Researcher: The target is a YdhG-like domain-containing protein from Corynebacterium, and the site is a patch of strands and loops rich in aromatic residues. The binder is a nanobody, numbered sequentially rather than by an antibody scheme.

Target sequence: MAARRTPEQKVADNLAMAREKMDSWPTPYPEVARQLHEAVMAVDDGLQARLWYGGVGYARSHSDPVLLFYRVDEDLMSVGVTERSNITAEGPSQLTEAAWYLHAEQAPVTDATIEHVQAIVRRAGDDVRIP

Starting nanobody: QVQLQESGGGTVQPGGSLKLSCSAAPEPGIRIVAMGWFRQAPGQEREFVAGIQLSFGFTYYADSVKGRFTISRDNAMNAVYLQMNSVKAEDTAVYYCAATDRPGSGESVDDYAYWGQGTQVTVSS

Predicted structure:
């Protein structure tokens, strides 16, 4: 049986793999992703990054569902929240706003973009328990 | 439990194409969140090929097949497909369909709880 990694080692390994994925994206998205990572962690340093279906996702632990993600497909970044986040419909519309496109032509992205991502993180931010 | 059934394996010439299919029959109360394909050549570890996250429809691929293989799903059925184009000798393997109802990266064998029995693909040289 292989040696068991500690939870801390799993978190560090997951982050390293997520950073490798970020670095694999076309310019300017490696630098954009680093900005977004720093923005997410500045709001909630308890979140843990990992690979998530070809992108990067953030969860409360290595075994909890991803709440917020971003990914690059065909030179376009998508940012979104999953159904496991606490984001719900606001106002009279029954629709939940859950996904955004980021058309970054260069890094760094604007302060307004960073603030918007941080607002999303705050709204997503309660624990999602998996039985 | 989730019952998975692969089909479509066979022999194909290098540079040719082949389409694999997988149907899923989950027991009530199980919500599949991702399905994917893995492959295993003799003497090798099972490796990730392609996957699809079902709620968002995100597709993702191993670097070795990106641009050549396409994963898709049938909206009317619990089915996923792997279209294999421009196949190479190194694509020869048993291909396994996999599914999961639990969190994970989507690219590790350990992320997938349910597996089919496999279908052989042979690229003849």
């Amino acid at each position: 049986m292989a040696a068991r990694r500690t939870p801390e080692q799993k978190v560090a390994d997951n982050l390293a793999m997520a950073r490798e994925k970020m670095d694999s994206w076309p310019t300017p998205y490696p630098e954009v992703a680093r900005q977004l990572h720093e923005a997410v962690m500045a709001v909630d340093d308890g979140l843990q990054a990992r690979l998530w279906y070809g992108g990067v996702g953030y969860a409360r632990s290595h075994s909890d569902p991803v709440l917020l993600f971003y990914r690059v497909d065909e030179d376009l970044m998508s940012v979104g929240v999953t159904e496991r986040s606490n984001i719900t419909a606001e106002g009279p519309s029954q629709l939940t706003e859950a996904a955004w496109y980021l058309h970054a032509e260069q890094a760094p992205v604007t302060d307004a973009t960073i603030e918007h991502v941080q607002a999303i993180v705050r709204r997503a931010g309660d624990d999602v328990r998996i039985p | 439990q989730v019952q998975l059934q692969e089909s479509g394996g066979g022999t194909v010439q290098p540079g040719g194409s082949l389409k694999l299919s997988c149907s899923a029959a989950p027991e009530p109360g199980i919500r599949i969140v991702a399905m994917g394909w893995f492959r295993q050549a003799p003497g090798q570890e099972r490796e990730f090929v392609a996957g699809i996250q079902l709620s968002f429809g995100f597709t993702y691929y191993a670097d070795s097949v990106k641009g050549r293989f396409t994963i898709s799903r049938d909206n009317a059925m619990n089915a996923v497909y792997l279209q294999m184009n421009s196949v190479k000798a190194e694509d020869t393997a048993v291909y396994y369909c996999a599914a999961t109802d639990r969190p994970g990266s989507g690219e590790s064998v350990d992320d997938y709880a349910y597996w089919g029995q496999g279908t052989q693909v042979t690229v003849s040289s």

How do they meet?

Modeller: All structures and binding outcomes here are computed, reflecting a prediction model's assessment of the interface rather than any measurement. In the binder's CDR2, Phe56 and Phe58 lie against target Trp52 and Phe69, and the Thr59 backbone hydrogen-bonds to target Arg71. Binder Ala34, Gln53 and Tyr60 gather around target Tyr53. In CDR3, Pro103 rests on a target loop, while Ser105 forms a backbone-to-backbone hydrogen bond with target Tyr53.

Researcher: The first round is P103D. What happens?

Modeller: Predicted binding is greatly improved. The proline simply touches target Asp64 and Pro65. Aspartate forms a salt bridge with target Arg50, lies against Trp52, and hydrogen-bonds to Trp52 and the Val66 backbone. Binder Gly104 also gains a backbone hydrogen bond to target Tyr53. The carboxylate probably suits a spot offering positive charge and hydrogen-bond donors that proline's ring cannot use. This becomes the baseline, the design to build on and compare against.

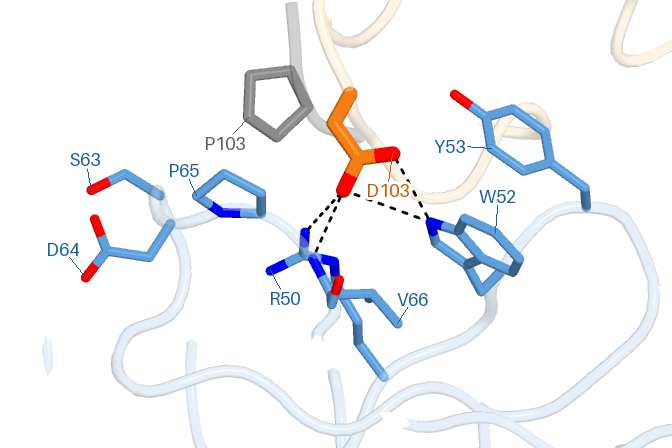
P103D, with the old side chain gray, the new one orange and target residues including Arg50, Trp52 and Val66 blue. Each close-up shows one of several predicted models, with close polar atoms joined by dashes; the text goes by what most predictions agree on, which may be fewer bonds.

Researcher: What about F58Y in CDR2 with E107Y in CDR3?

Modeller: The pair reduces predicted binding, so the baseline stays. Tyr58 keeps phenylalanine's contacts with target Trp52, Phe69 and Arg71 but loses Tyr53, and binder Thr59 loses its hydrogen bond. Tyr107 trades glutamate's salt bridge with target Lys21 for contact with Leu51 and Gly54, including a hydrogen bond to the Gly54 backbone. Either replacement could be responsible.

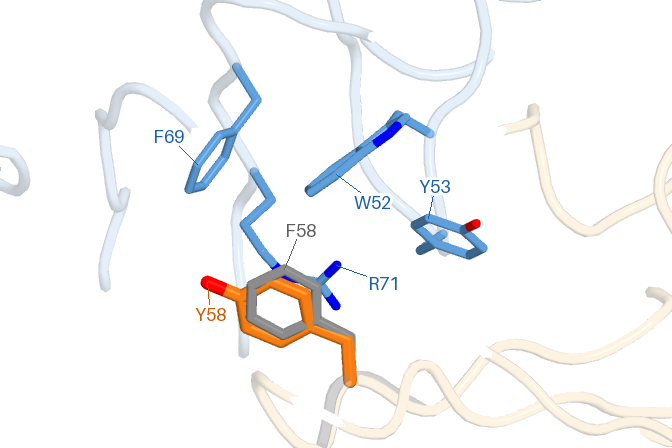
F58Y beside target Trp52, Tyr53, Phe69 and Arg71.

Researcher: And Q53H, in CDR2?

Modeller: Predicted binding is essentially unchanged. Histidine leans on target Tyr53 as glutamine does, and its ring appears to add nothing. The binder keeps Gln53.

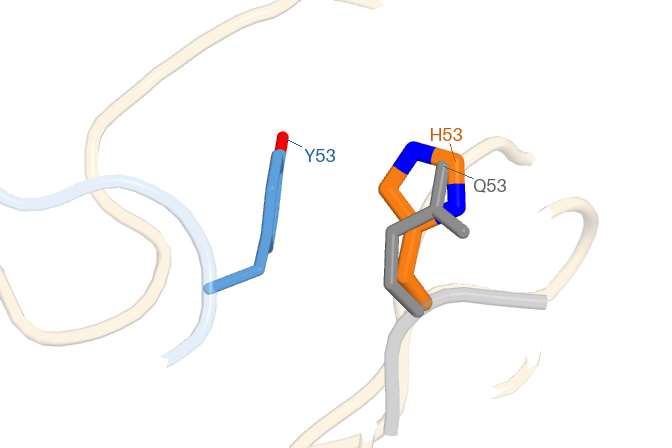
Q53H next to target Tyr53.

Researcher: How does Y60R fare, in the same loop?

Modeller: It sharply reduces predicted binding and is dropped. Tyr60 sits against target Tyr53 and Gly54, whereas the arginine variant cannot be placed reliably on the target. A long, charged side chain may suit that surface poorly, but there are no new contacts to confirm it.

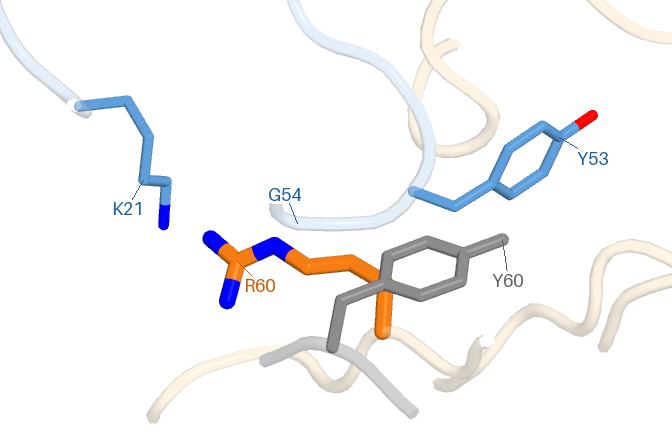
Y60R with target Lys21, Tyr53 and Gly54.

Researcher: What comes of F58Q together with D103Y?

Modeller: Predicted binding is greatly reduced, and neither is kept. No dependable arrangement of the complex emerges. Glutamine removes the ring that meets target Trp52, Tyr53, Phe69 and Arg71, and tyrosine removes the charge that pairs with target Arg50. Both losses are plausible causes, and this round cannot separate them.

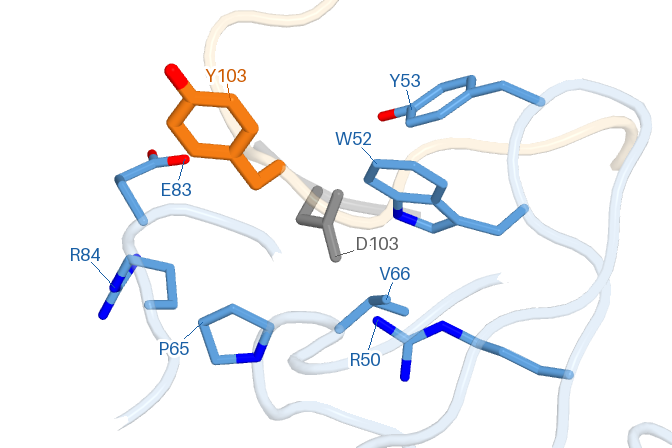
D103Y laid onto the earlier design's pose, near target Arg50, Trp52 and Val66.

Researcher: What does Y60F do?

Modeller: It leaves predicted binding about the same. Phenylalanine covers target Tyr53 and Gly54 just as tyrosine does, suggesting that the hydroxyl contributes little. Tyr60 stays in the baseline.

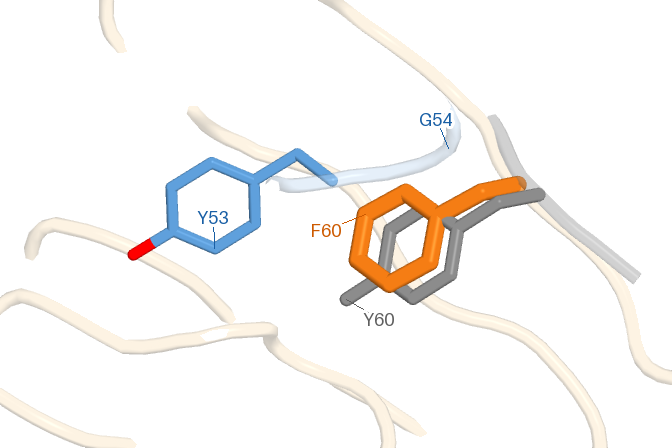
Y60F alongside target Tyr53 and Gly54.

Researcher: And F58K with G104N?

Modeller: Predicted binding is much reduced, so both are discarded. Lys58 touches only target Arg71, giving up the aromatic neighbours of Phe58. Asn104 loses glycine's backbone hydrogen bond and merely grazes target Arg50, Trp52 and Ser63. The binder shifts: CDR3 picks up contacts with target Leu51, Trp52 and Tyr53, but binder Ala34 leaves target Tyr53, and binder Phe56 leaves target Trp52 and Phe69. The lost aromatic packing may outweigh the gains, though neither replacement can be singled out.

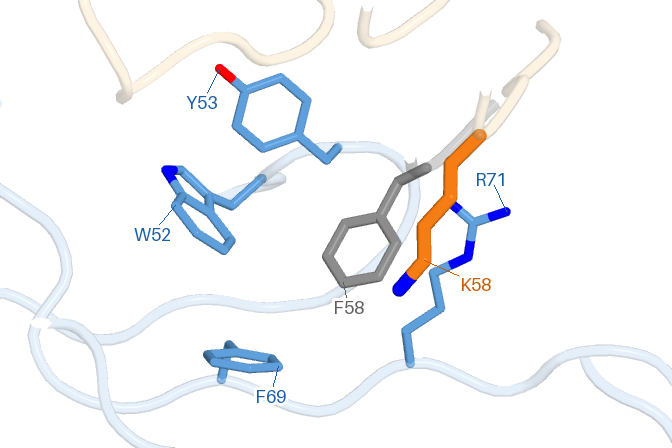
F58K among target Trp52, Tyr53, Phe69 and Arg71.

Researcher: What about F58A alone?

Modeller: There is a large reduction in predicted binding, and the baseline stands. Where phenylalanine spans target Trp52, Tyr53, Phe69 and Arg71, alanine's methyl group hardly reaches Arg71. Binder Phe56 also loses touch with target Phe69, so the ring at 58 seems both to fill this spot and to support its neighbour.

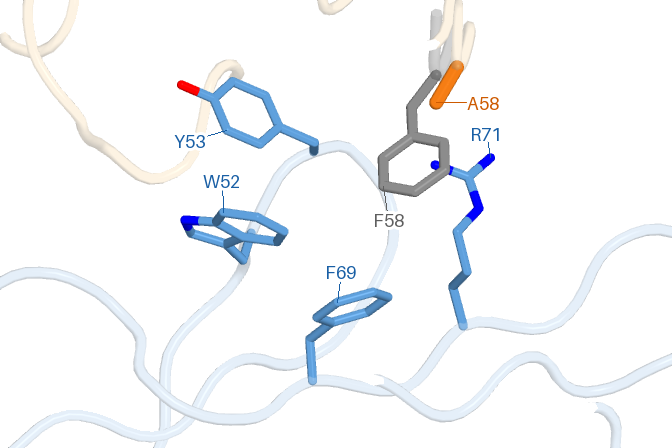
F58A with target Trp52, Tyr53, Phe69 and Arg71.

Researcher: And F58L?

Modeller: Predicted binding is reduced, though less than with alanine. Leucine retains target Arg71 but none of the aromatic contacts. Binder Tyr60 also loses target Gly54, and binder Gly104 loses its hydrogen bond. Hydrophobic bulk apparently substitutes only partly for a flat ring, so Phe58 remains.

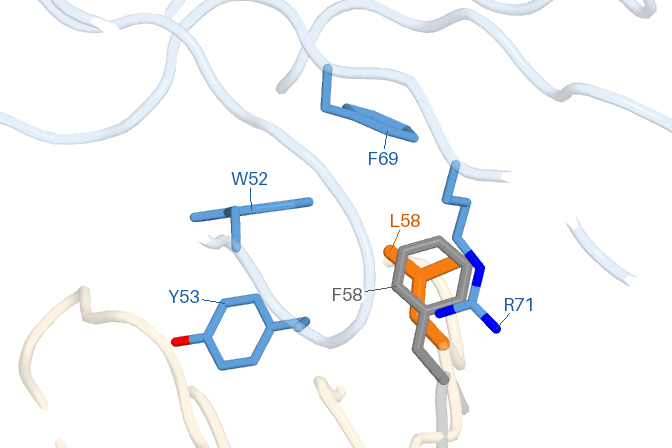
F58L near target Trp52, Tyr53, Phe69 and Arg71.

Researcher: How does S105M turn out, in CDR3?

Modeller: It improves predicted binding and joins the baseline. Methionine preserves serine's contact with target Leu51 and its backbone bond to Tyr53, while extending to target Met17 and Arg50. Binder Glu107 now touches Leu51 too. The longer, flexible side chain probably buries surface that serine cannot reach.

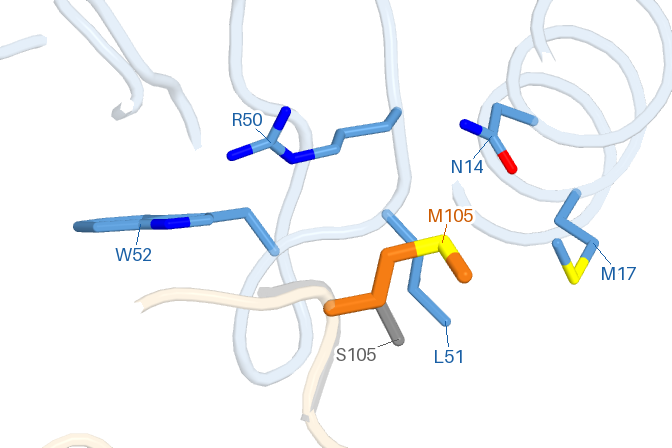
S105M with target Asn14, Met17, Arg50, Leu51 and Trp52.

Researcher: What about F56W in CDR2 with T100S in CDR3?

Modeller: Predicted binding is improved, and both are carried forward. The contacts do not explain why. Phe56 touches target Trp52, Phe69 and Thr82, whereas the larger Trp56 touches only Phe69, and neither residue at binder position 100 has a lasting target contact. The credit belongs to the pair.

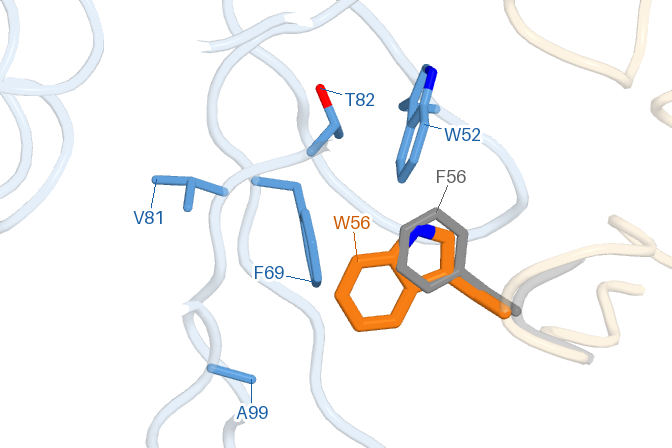
F56W amid target Trp52, Phe69, Val81, Thr82 and Ala99.

Researcher: And F58R with G104D?

Modeller: Together they strongly reduce predicted binding and are set aside. In the baseline, Phe58 meets target Trp52, Phe69 and Arg71, and the Gly104 backbone bonds to target Tyr53. The variant has no trustworthy placement. Arginine might be repelled by target Arg71, or aspartate might crowd the space that glycine leaves, but both ideas are conjecture.

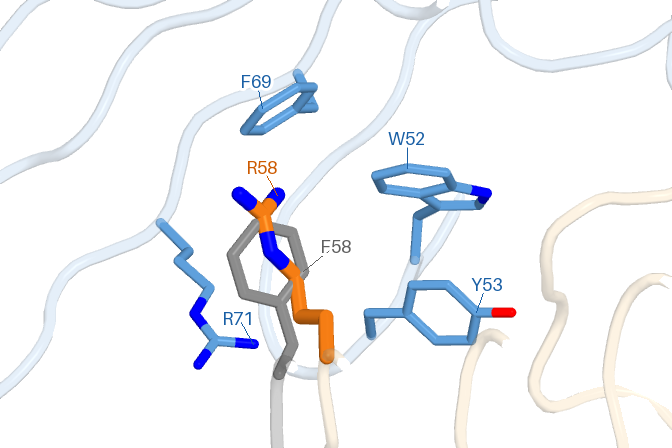
F58R beside target Trp52, Tyr53, Phe69 and Arg71.

Researcher: What does Q53H do on this baseline?

Modeller: Again, predicted binding is about unchanged, and glutamine stays. Either side chain rests on target Tyr53. Binder Lys66 comes close to target Lys21, but these like charges carry no evident net cost.

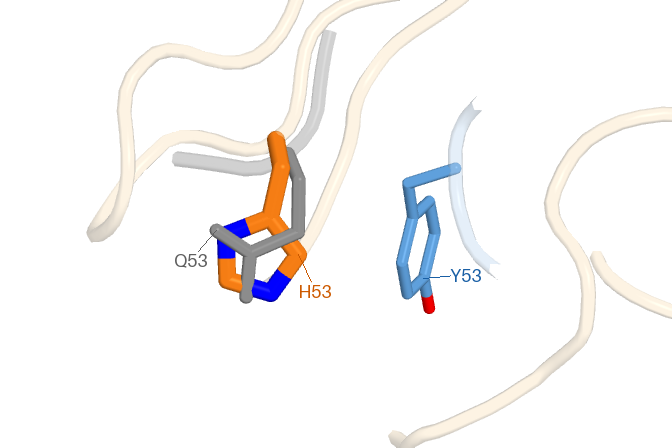
Q53H and target Tyr53.

Researcher: And I30V, in CDR1?

Modeller: Predicted binding holds roughly level. Neither isoleucine nor the slightly smaller valine makes steady contact with the target, which probably explains the indifference. The replacement is not adopted.

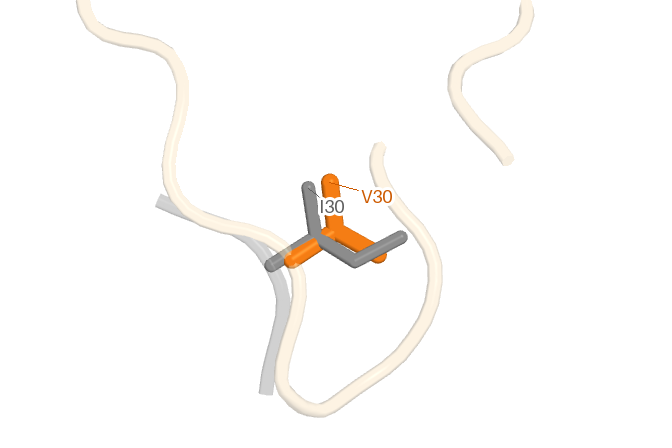
I30V, with no target residue close enough to be drawn.

Researcher: How about Y60T?

Modeller: It leaves predicted binding essentially unchanged, so Tyr60 is retained. Threonine keeps target Tyr53 but loses Gly54, and the backbone hydrogen bonds of binder Thr59 and Gly104 disappear. In possible compensation, binder Gln53 and Trp56 reach target Trp52, and binder Ser55 hydrogen-bonds to target Glu83. Position 60 apparently does not require a ring.

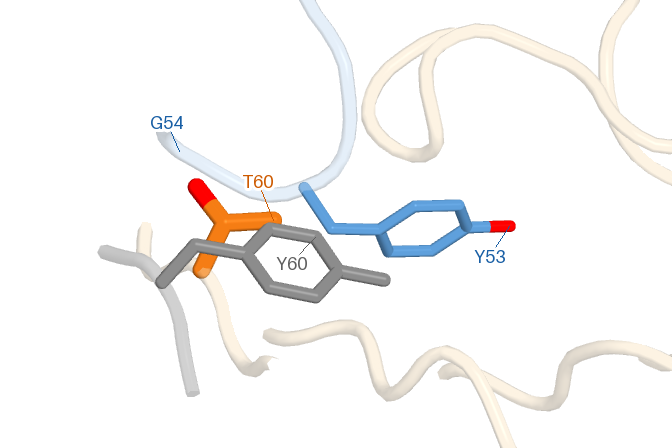
Y60T next to target Tyr53 and Gly54.

Researcher: What happens with A34W, in CDR1?

Modeller: Predicted binding is severely reduced, and alanine stays. Ala34 sits directly against target Tyr53, while the tryptophan variant yields no credible bound arrangement. The likely reason is that an indole cannot fit where a methyl group already touches.

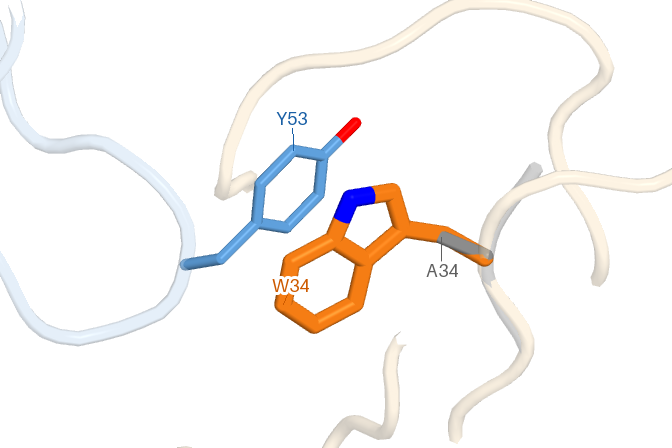
A34W laid onto the earlier design's pose, beside target Tyr53.

Researcher: And Q53L with M105S?

Modeller: Overall, predicted binding is about the same, and the baseline is kept. Met105, which in this baseline touches target Asn14, Arg50 and Leu51, gives way to a serine retaining only Leu51 and the backbone bond to Tyr53. Leu53 adds target Trp52 to glutamine's Tyr53 contact, and binder Trp56 gains target Ala99. Since methionine alone is favored over serine, leucine may be offsetting its loss, but no round isolates Q53L.

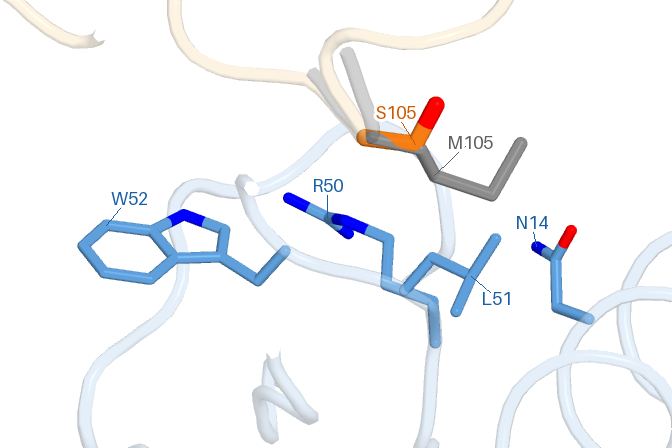
M105S with target Asn14, Arg50, Leu51 and Trp52.

Researcher: Which design comes out best overall?

Modeller: The one carrying P103D, S105M, F56W and T100S. Its predicted binding is greatly improved over the start, with moderate confidence in the modelled interface.

Final sequence: QVQLQESGGGTVQPGGSLKLSCSAAPEPGIRIVAMGWFRQAPGQEREFVAGIQLSWGFTYYADSVKGRFTISRDNAMNAVYLQMNSVKAEDTAVYYCAASDRDGMGESVDDYAYWGQGTQVTVSS

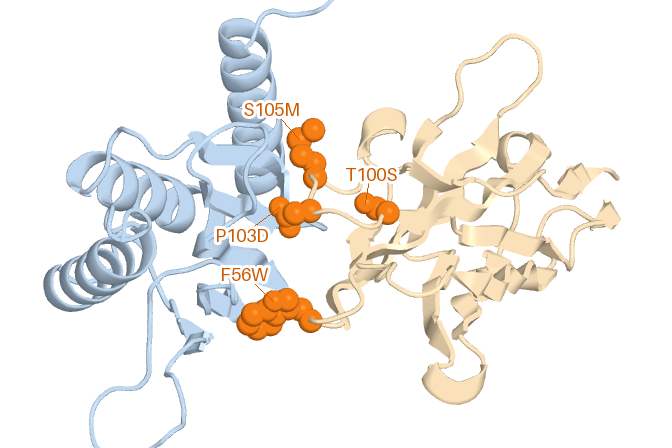
The whole final complex, with the target pale blue, the binder pale orange and side chains that differ from the start as orange spheres.

Researcher: So what does this target want from a binder?

Modeller: The predictions favor aromatic packing from CDR2 beside a polar anchor in CDR3. At binder position 58 they prefer phenylalanine, against target Trp52, Phe69 and Arg71. At 103 they favor aspartate, pairing with target Arg50 and hydrogen-bonding to Trp52 and the Val66 backbone. Binder Gly104 and Met105 hold target Tyr53 through their backbones, and methionine adds useful reach. Trp56 and Ser100 are supported only as a pair.

There is latitude at binder position 60 for tyrosine, phenylalanine or threonine, at 53 for glutamine or histidine, and at 30 for isoleucine or valine. The predictions argue against removing the ring at 58, putting arginine at 60, or enlarging Ala34 to tryptophan. Keeping Gly104 and Glu107 also looks prudent, although their replacements reduce predicted binding in rounds that also alter Phe58, so their own importance is uncertain.